# Refining a nanobody against a GNAT acetyltransferase

The surface that this nanobody covered on its target, a GNAT family acetyltransferase from Pseudomonadota, was mostly helical. It offered a small nonpolar patch and a serine hydroxyl, with a lysine on one side and two glutamates on the other.

Target sequence: MAEFEVTGSPAADDLTTIGDALSAFNLDDVGPSERRPLAVLIRDTDGNVTGGLSGYTAWGWLFTQLLYIPDKERGKGLAGKILSLAEEEAAARGCRGAWIDTFNPQALRAYQRQGYELFGELPEFPKGRTRTFLRKRLD

Starting nanobody: DVQLQASGGGSVQAGGSLRLSCVASQNLDDFNFTGWYRQVPGSQRERVALILDSYKRYAGSVEGRFTISRDNAKNSIYLQMNNLKPEDSAVYYCRAQGARGYWGQGTQVTVSS

A model of the two together, with the target as the first chain:
Amino acid sequence: MAEFEVTGSPAADDLTTIGDALSAFNLDDVGPSERRPLAVLIRDTDGNVTGGLSGYTAWGWLFTQLLYIPDKERGKGLAGKILSLAEEEAAARGCRGAWIDTFNPQALRAYQRQGYELFGELPEFPKGRTRTFLRKRLD
Amino acid sequence: DVQLQASGGGSVQAGGSLRLSCVASQNLDDFNFTGWYRQVPGSQRERVALILDSYKRYAGSVEGRFTISRDNAKNSIYLQMNNLKPEDSAVYYCRAQGARGYWGQGTQVTVSS
């Protein structure tokens, strides 16, 4: 008999249990995710990371979780260069596509210039902004 | 429409050298990166080298033996291949990557034992 608990403060081990169970189910259902981190780092002259792209590849797709271009580097086409390097790495891993989401209008335009296409939207996420979801084939 | 013309392939004995050239129909700064890839029949194309400004990246199997370079005045990308091995035998393709990718026709490199 199942018992339920609703909590805003779950223990880390309880979250790990859920994740591991889902991973085990997915492995049996569709095979290994082949999840691997991916980053393209921007470093200053002292070698410190000041921005870049981070995400991961899994199930044949690149998900870009974070993309940040330092203010000093904006307007120089770095978003396109960073995205192209990440896409090249994902394609080398055998990925067939890439996807990203954003609520930033400048980022949306940068992704569209890079060849990403809208496939979904969520209004008021956050309030006053529409979160857009974009994809690009790599194969 | 971007066109890439690759040349410089040929046959050499192991330990030899070749220099591949690729001429683009427009300025190389119009692209996000350029590079060289190779393919053995029945296999997936693999990255050999790419170049973006001063940033260069090589496949581990060729690092220390191959050098990528470019000449913007000639819209050209080069691959200097030294100490060639039989496993380097492949069709070599140049690539120019903007929002989409463009490929040259390829040039055959054959390295005999």
């Amino acid at each position: 008999m199942a018992e339920f608990e609703v909590t805003g403060s779950p223990a880390a081990d309880d979250l790990t249990t859920i994740g591991d169970a889902l991973s085990a189910f997915n492995l049996d259902d569709v095979g290994p995710s082949e999840r691997r981190p991916l980053a393209v780092l921007i470093r200053d002259t002292d070698g410190n990371v000041t921005g870049g792209l981070s995400g991961y590849t899994a199930w044949g797709w690149l998900f870009t979780q974070l993309l940040y271009i330092p203010d000093k580097e904006r307007g120089k086409g770095l978003a396109g260069k960073i995205l192209s390097l990440a896409e090249e790495e994902a394609a080398a891993r055998g990925c067939r596509g890439a996807w990203i989401d954003t609520f930033n209008p400048q980022a949306l335009r940068a992704y569209q210039r890079q060849g990403y296409e809208l496939f979904g939207e969520l209004p008021e996420f956050p309030k006053g902004r529409t979160r857009t979801f974009l994809r690009k084939r790599l194969d | 429409d971007v066109q890439l013309q690759a040349s410089g392939g040929g046959s050499v004995q192991a330990g030899g050298s070749l220099r591949l050239s690729c001429v683009a129909s427009q300025n190389l700064d119009d692209f996000n990166f350029t590079g060289w890839y190779r393919q053995v029949p029945g296999s997936q194309r693999e990255r050999v080298a790419l170049i973006l400004d001063s940033y260069k990246r090589y496949a581990g199997s060729v690092e220390g033996r191959f050098t990528i370079s470019r000449d913007n005045a000639k819209n050209s990308i080069y691959l200097q291949m030294n100490n060639l091995k039989p496993e380097d035998s492949a069709v070599y393709y140049c690539r120019a990557q903007g929002a989409r990718g463009y490929w040259g026709q390829g040039t055959q490199v054959t390295v005999s034992s």

Residues are numbered sequentially along each chain, not by an antibody scheme. All structures and binding outcomes described here came from computation, and none was measured.

In the starting model, binder N32 in CDR1 lay against target G80, K81 and S84, while its neighbor F33 rested on target S84 and E88. In CDR2, binder L50 and L52 covered target L85, and binder D53 and R57 formed salt bridges with target K81 and E89, respectively. From the framework, binder Y37 hydrogen-bonded to target E88, and binder R47 paired with both glutamates. In CDR3, the backbones of G98 and A99 hydrogen-bonded to target S84 and K136, respectively.

Every mutation below was made in the binder. Each variant was built from and compared with the running best, which at first was the starting nanobody.

## 1. F33Y

F33Y added a hydroxyl to the ring that rested on target S84 and E88. With this mutation, the predicted affinity for the target rose, and the variant became the running best.

Y33 touched the same two residues, and the differences appeared elsewhere. Binder Y55 gained contact with target L85, while binder N32 and R47 stopped packing against target G80 and E88, respectively, and binder G98 lost its backbone hydrogen bond. The hydroxyl made no hydrogen bond to the target, so a small resettling of the interface may have helped, but the contacts did not clearly explain the gain.

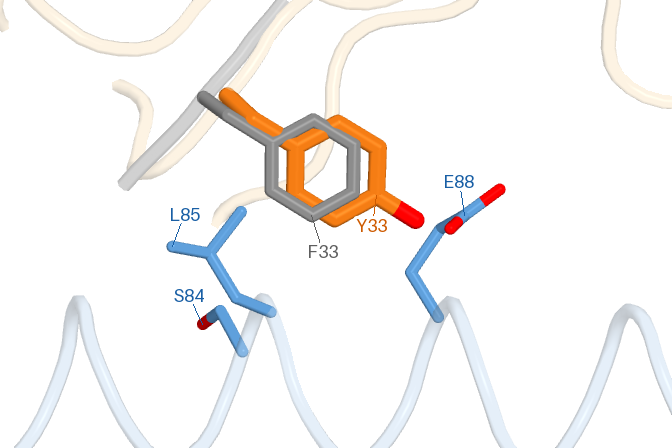
F33Y beside target S84, L85 and E88, with the old side chain in gray, the new one in orange and target residues in blue. Here and below, any dashes link polar atoms that lie close in one sampled model; some don't hold up in repeat predictions, and the text doesn't count them.

## 2. Y33I+Y55K

This variant replaced two aromatic residues: Y33, which lay on target S84 and E88, and Y55, which touched target L85. Of the two designs, the running best was predicted to be by far the better binder.

The variant could not be placed reliably on the target, so its contacts were unknown. Isoleucine lacks a flat ring, and lysine would have brought a charge near a leucine. Either could have spoiled the packing.

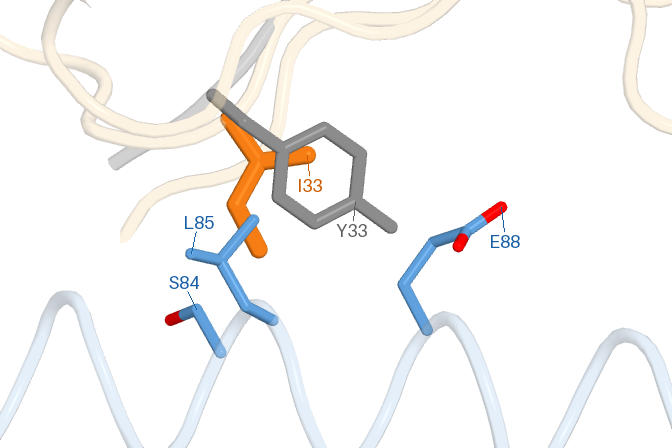
Y33I near target S84, L85 and E88, with the variant laid onto the earlier design's pose.

## 3. L50V

L50V shortened a CDR2 side chain that leaned against target E88. In terms of predicted binding, it made the nanobody far inferior to the running best.

No dependable model of the complex emerged. Valine is also hydrophobic, but it branches closer to the backbone, which suggested that this position needed leucine's reach and shape.

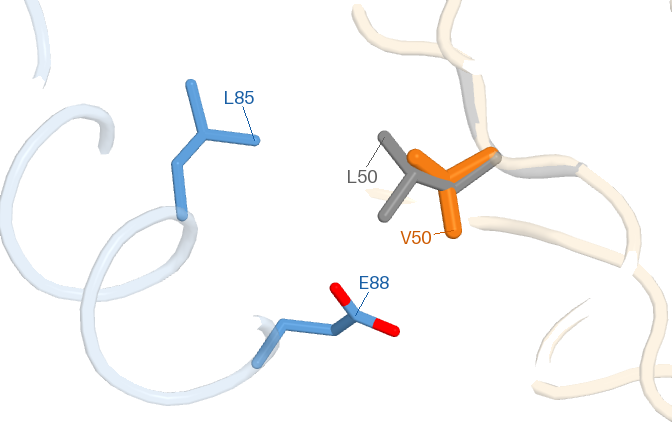
L50V superimposed on the earlier pose, beside target L85 and E88.

## 4. N32T+L52I

Binder N32 touched and hydrogen-bonded to target S84, and binder L52 lay across target K81 and L85. With N32T+L52I, the computed affinity fell sharply, and both mutations were discarded.

The binding geometry became uncertain. Both new side chains branch at the beta carbon, which might have hindered a close fit against the helix, although their separate effects were unknown.

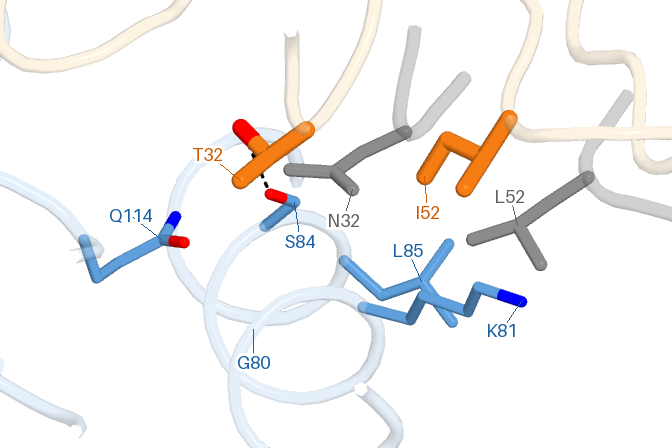
N32T+L52I with target G80, K81, S84, L85 and Q114.

## 5. L52F

L52F put an aromatic ring in place of the leucine that contacted target K81 and L85. Between this variant and the running best, the prediction favored the running best by a wide margin.

The nanobody had no convincing placement. Because the side chain stayed nonpolar, size or shape was the likely problem: a rigid ring may not have fitted against the lysine's carbon chain and the neighboring leucine.

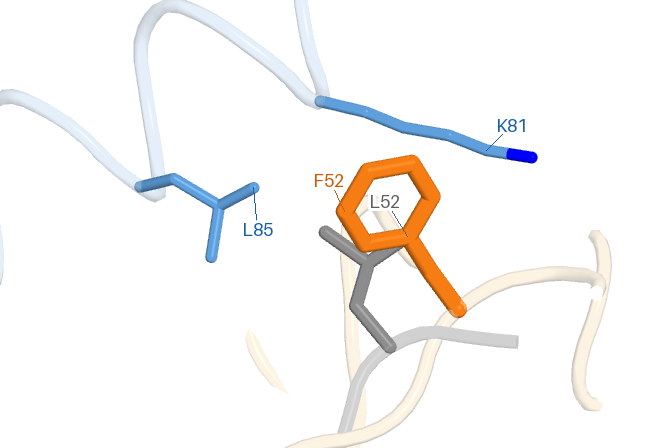
L52F beside target K81 and L85.

## 6. L52W+R57H

Here the mutations changed both L52, on target K81 and L85, and R57, the salt-bridge partner of target E89. For binding the target, the pair was expected to leave the nanobody far inferior to the running best.

No new contacts could be assigned with confidence. Tryptophan is even bulkier than phenylalanine, while histidine is shorter than arginine and mostly neutral, so crowding and a lost charge pair were both plausible causes.

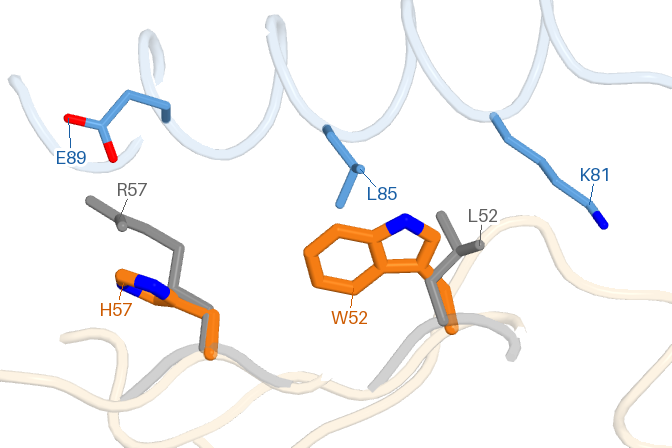
L52W+R57H overlaid on the earlier pose, with target K81, L85 and E89.

## 7. Y33D+D53E+Y55D

Binder Y33 rested on target S84 and E88, binder D53 paired with target K81, and binder Y55 touched target L85. With Y33D+D53E+Y55D, the predicted affinity fell, and the running best stayed in place.

The modelled complex was unreliable. Exchanging two rings for carboxylates probably removed packing surface, and D33 may have been repelled by target E88. The effect of lengthening the acid at position 53 could not be separated out.

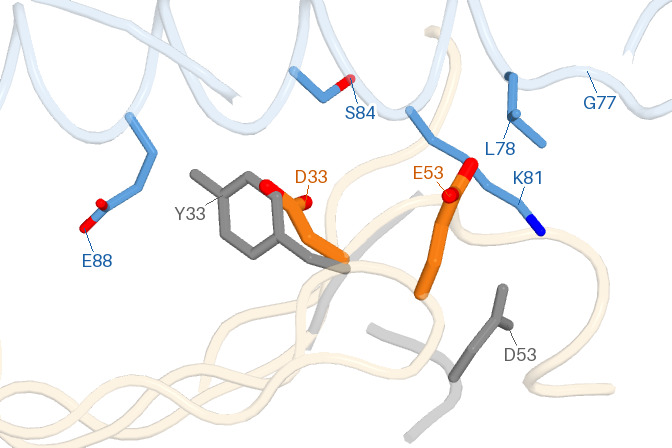
Y33D+D53E laid onto the earlier pose, near target residues including K81, S84 and E88.

## 8. N32D

N32D turned the amide that hydrogen-bonded to target S84 into a carboxylate of nearly the same shape. Of the two designs, the much better binder in the computation was the running best.

The variant's position on the target was unresolved. Aspartate's charged side chain cannot donate a hydrogen bond and is costly to remove from water, so this site probably preferred a neutral donor.

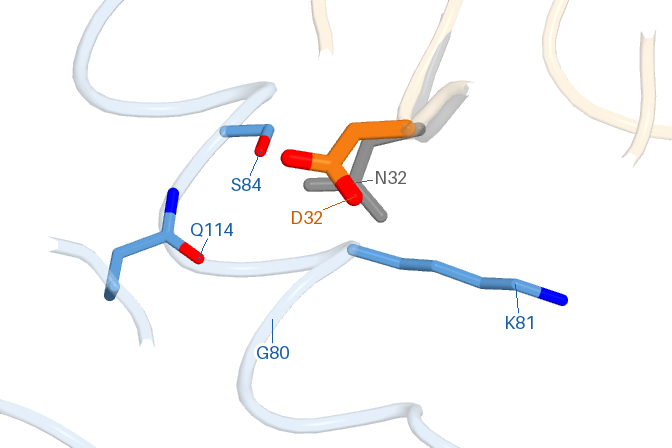
N32D placed on the earlier pose, beside target G80, K81, S84 and Q114.

## 9. R57L

R57L exchanged the arginine that paired with target E89 for a shorter, nonpolar residue. In modelled binding, this left the nanobody far behind the running best.

No trustworthy arrangement of the two proteins was found. Leucine cannot form a salt bridge, and because this mutation came alone, it was the clearest sign that the charge pair with target E89 mattered.

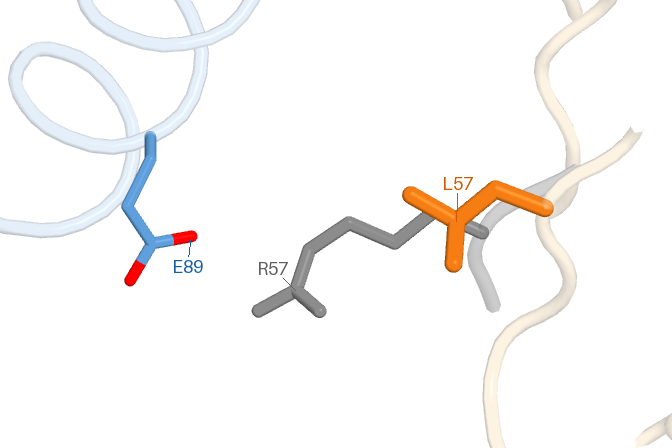
R57L beside target E89.

## 10. L52Y+R57K

This variant put tyrosine where L52 met target K81 and L85, and lysine where R57 met target E89. With L52Y+R57K, the expected affinity dropped steeply, and neither mutation was kept.

The contacts could not be modelled reliably. Lysine preserved the positive charge, though with less reach. Since a ring at position 52 had already fared badly alone, the result did not show whether lysine could serve at position 57.

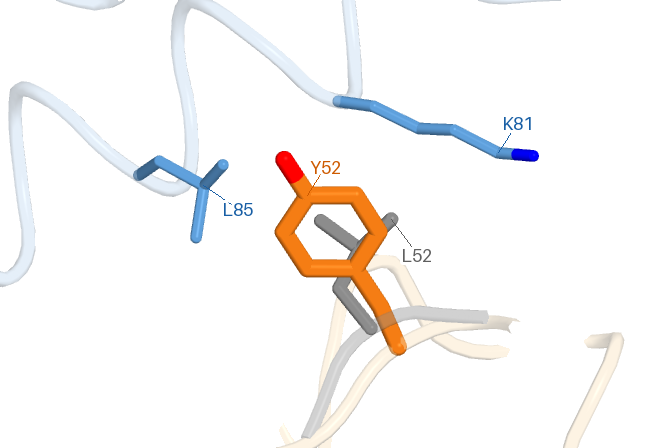
L52Y overlaid on the earlier pose, with target K81 and L85.

## 11. Y33R+L50Y+R57Y

All three mutated residues faced the target's glutamates: binder Y33 touched target S84 and E88, binder L50 also touched E88, and binder R57 paired with target E89. Of the running best and this variant, the running best was predicted to bind far better.

The variant had no well-defined binding mode. Any attraction between R33 and target E88 may have been outweighed by lost ring packing, extra bulk at position 50 or the missing charge at position 57.

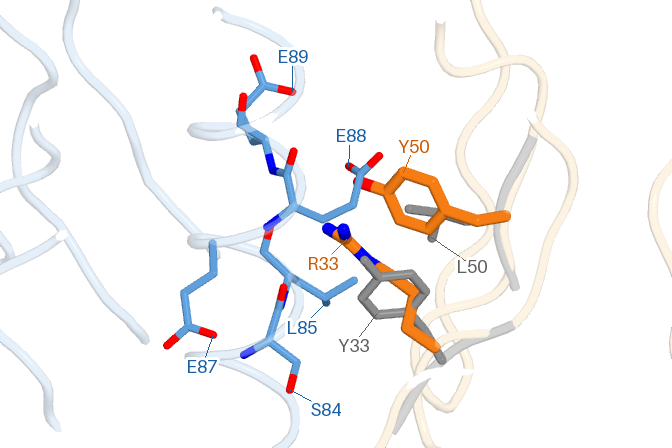
Y33R+L50Y laid onto the earlier pose, with target S84, L85, E87, E88 and E89.

## 12. N32H+G98L

Binder N32 touched and hydrogen-bonded to target S84, whereas binder G98 had no lasting contact with the target. In terms of predicted binding, N32H+G98L made the nanobody superior to the running best, and both mutations were carried forward.

H32 hydrogen-bonded to target S84 and the backbone of G80, and lay against both residues and K81. The backbone of binder L98 also bonded to target S84. Elsewhere, binder A99 gained contact with target Q114 and a backbone hydrogen bond to target K136, and binder R47 again leaned on target E88. Binder D53 lost its salt bridge, and binder Y55 left target L85.

Histidine can act as a neutral donor, as asparagine does, while replacing a flexible glycine may have steadied CDR3. Neither mutation was tried alone, so the credit belonged to the pair.

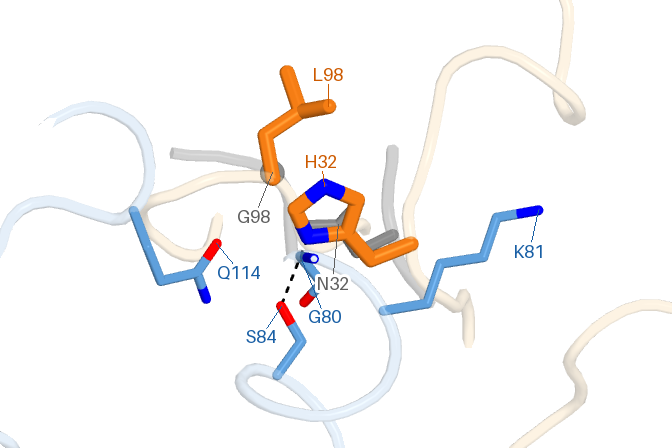
N32H+G98L with target G80, K81, S84 and Q114.

## 13. Y33F+S54D+R100S

Binder Y33 now lay on target S84, L85 and E88, while binder S54 and R100 made no consistent contact. With Y33F+S54D+R100S, the computed affinity rose, and this variant became the running best.

F33 kept the same partners, and D54 and S100 stayed out of steady contact, so the contacts did not explain the gain. The more negative net charge or altered loop preferences might have contributed. Position 33 evidently could do without its hydroxyl here, but that did not establish phenylalanine as better than tyrosine.

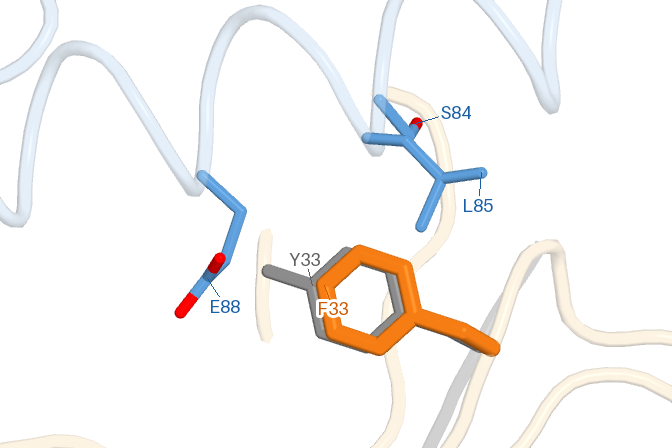
Y33F beside target S84, L85 and E88.

## 14. R95K

R95K changed a CDR3 arginine that only grazed target E88. Of the two designs, the better predicted binder was the running best, so arginine stayed.

K95 formed a salt bridge with target E88, but binder L50 lost its contact with that glutamate. Target E88 already had binder Y37 and R47 as polar partners, so another may have added too little to repay the lost packing.

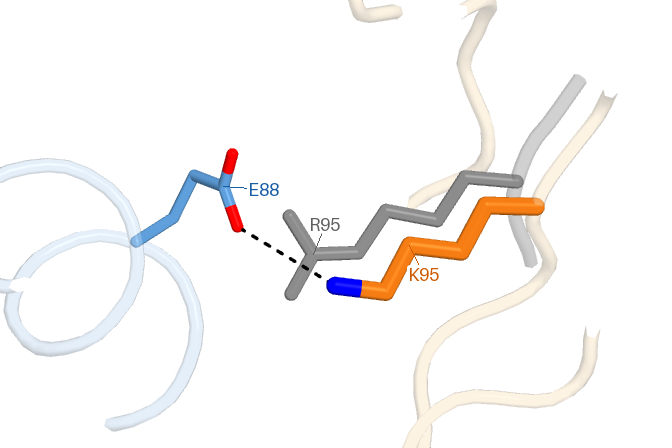
R95K beside target E88.

## 15. L28I+D29E

These conservative CDR1 mutations changed two residues that had no stable contact with the target. For binding, L28I+D29E was predicted to put the nanobody about on par with the running best, and the pair was not adopted.

Neither I28 nor E29 engaged the target. Similar chemistry outside the contact surface presumably left the interface undisturbed.

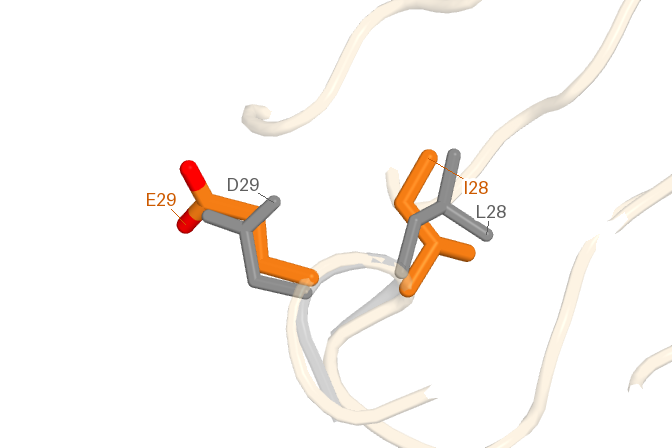
L28I+D29E, with no target residue close enough to be drawn.

## 16. R57H+Q97H

Binder R57 still formed its salt bridge with target E89, and binder Q97 just brushed target S84. With R57H+Q97H, the modelled affinity fell a long way, and the running best was retained.

The variant could not be positioned with confidence. Loss of the arginine was the likelier cause, given the result for R57L, although a contribution from H97 could not be excluded.

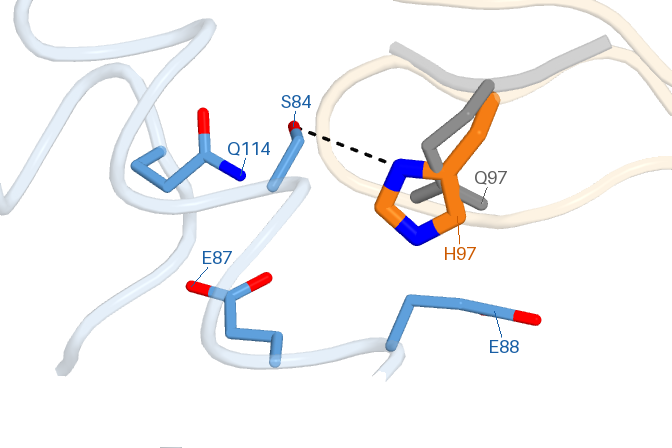
Q97H with target S84, E87, E88 and Q114.

## 17. H32N+A99P

Binder H32 sat against target G80, K81 and S84, while binder A99 touched target Q114 and bonded through its backbone to target K136. Between the running best and the H32N+A99P variant, the running best was expected to bind better.

N32 and P99 kept the contacts of the residues they replaced, but binder L98 lost its backbone hydrogen bond to target S84. Proline restricts the conformation of the residue before it, which could explain that loss. The return to asparagine may also have played a part.

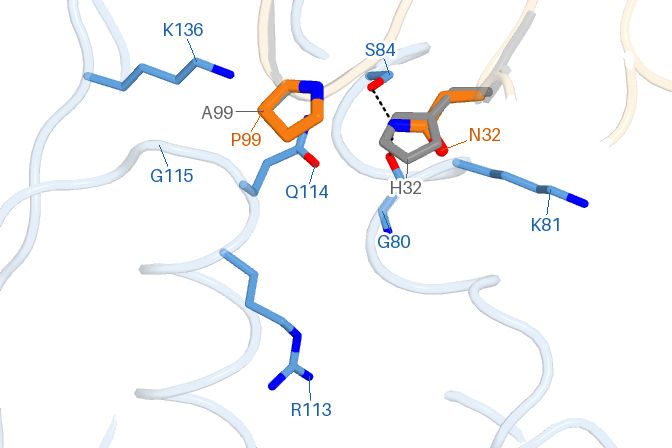
H32N+A99P among target residues including G80, K81, S84, Q114 and K136.

## The final design

The best design overall was variant 13, which was predicted to bind far better than the starting nanobody and had a confidently modelled interface. It differed from the start by N32H+S54D+G98L+R100S, position 33 having returned to phenylalanine.

Final sequence: DVQLQASGGGSVQAGGSLRLSCVASQNLDDFHFTGWYRQVPGSQRERVALILDDYKRYAGSVEGRFTISRDNAKNSIYLQMNNLKPEDSAVYYCRAQLASGYWGQGTQVTVSS

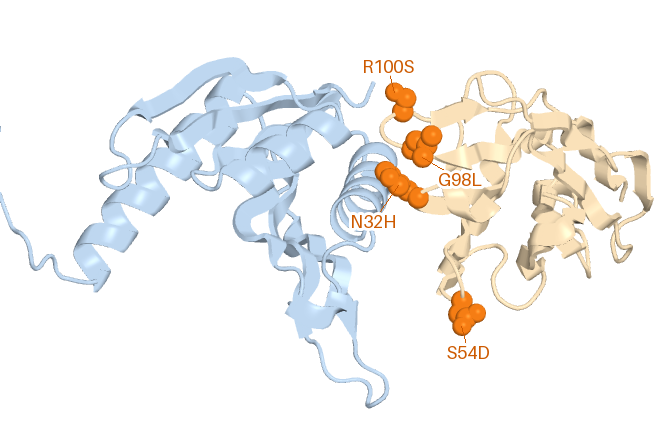
The whole final complex, with the target in pale blue, the binder in pale orange and side chains that differ from the start as orange spheres.

## What this target wanted from a binder

The predictions favored a binder that matched the changing chemistry along the target helix. At target G80 and S84, they favored a neutral hydrogen-bond donor at binder position 32, histidine in the best design. Over target K81, L85 and E88, they favored phenylalanine or tyrosine at position 33 and leucines at positions 50 and 52. At the acidic end, they favored arginine at position 57, opposite target E89. Binder Y37 and R47 also engaged the glutamates, though neither was varied.

The favored CDR3 carried L98 and A99, whose backbones bonded to target S84 and K136. Binder D54 and S100 accompanied a predicted gain without an identifiable contact.

The predictions argued against an acid at position 32, a shorter side chain at 50, a ring at 52, removal of the arginine at 57 and lysine at 95. With less certainty, because these mutations came only in combinations, they also disfavored losing the ring at 33, beta branching at 32 or 52, and proline at 99.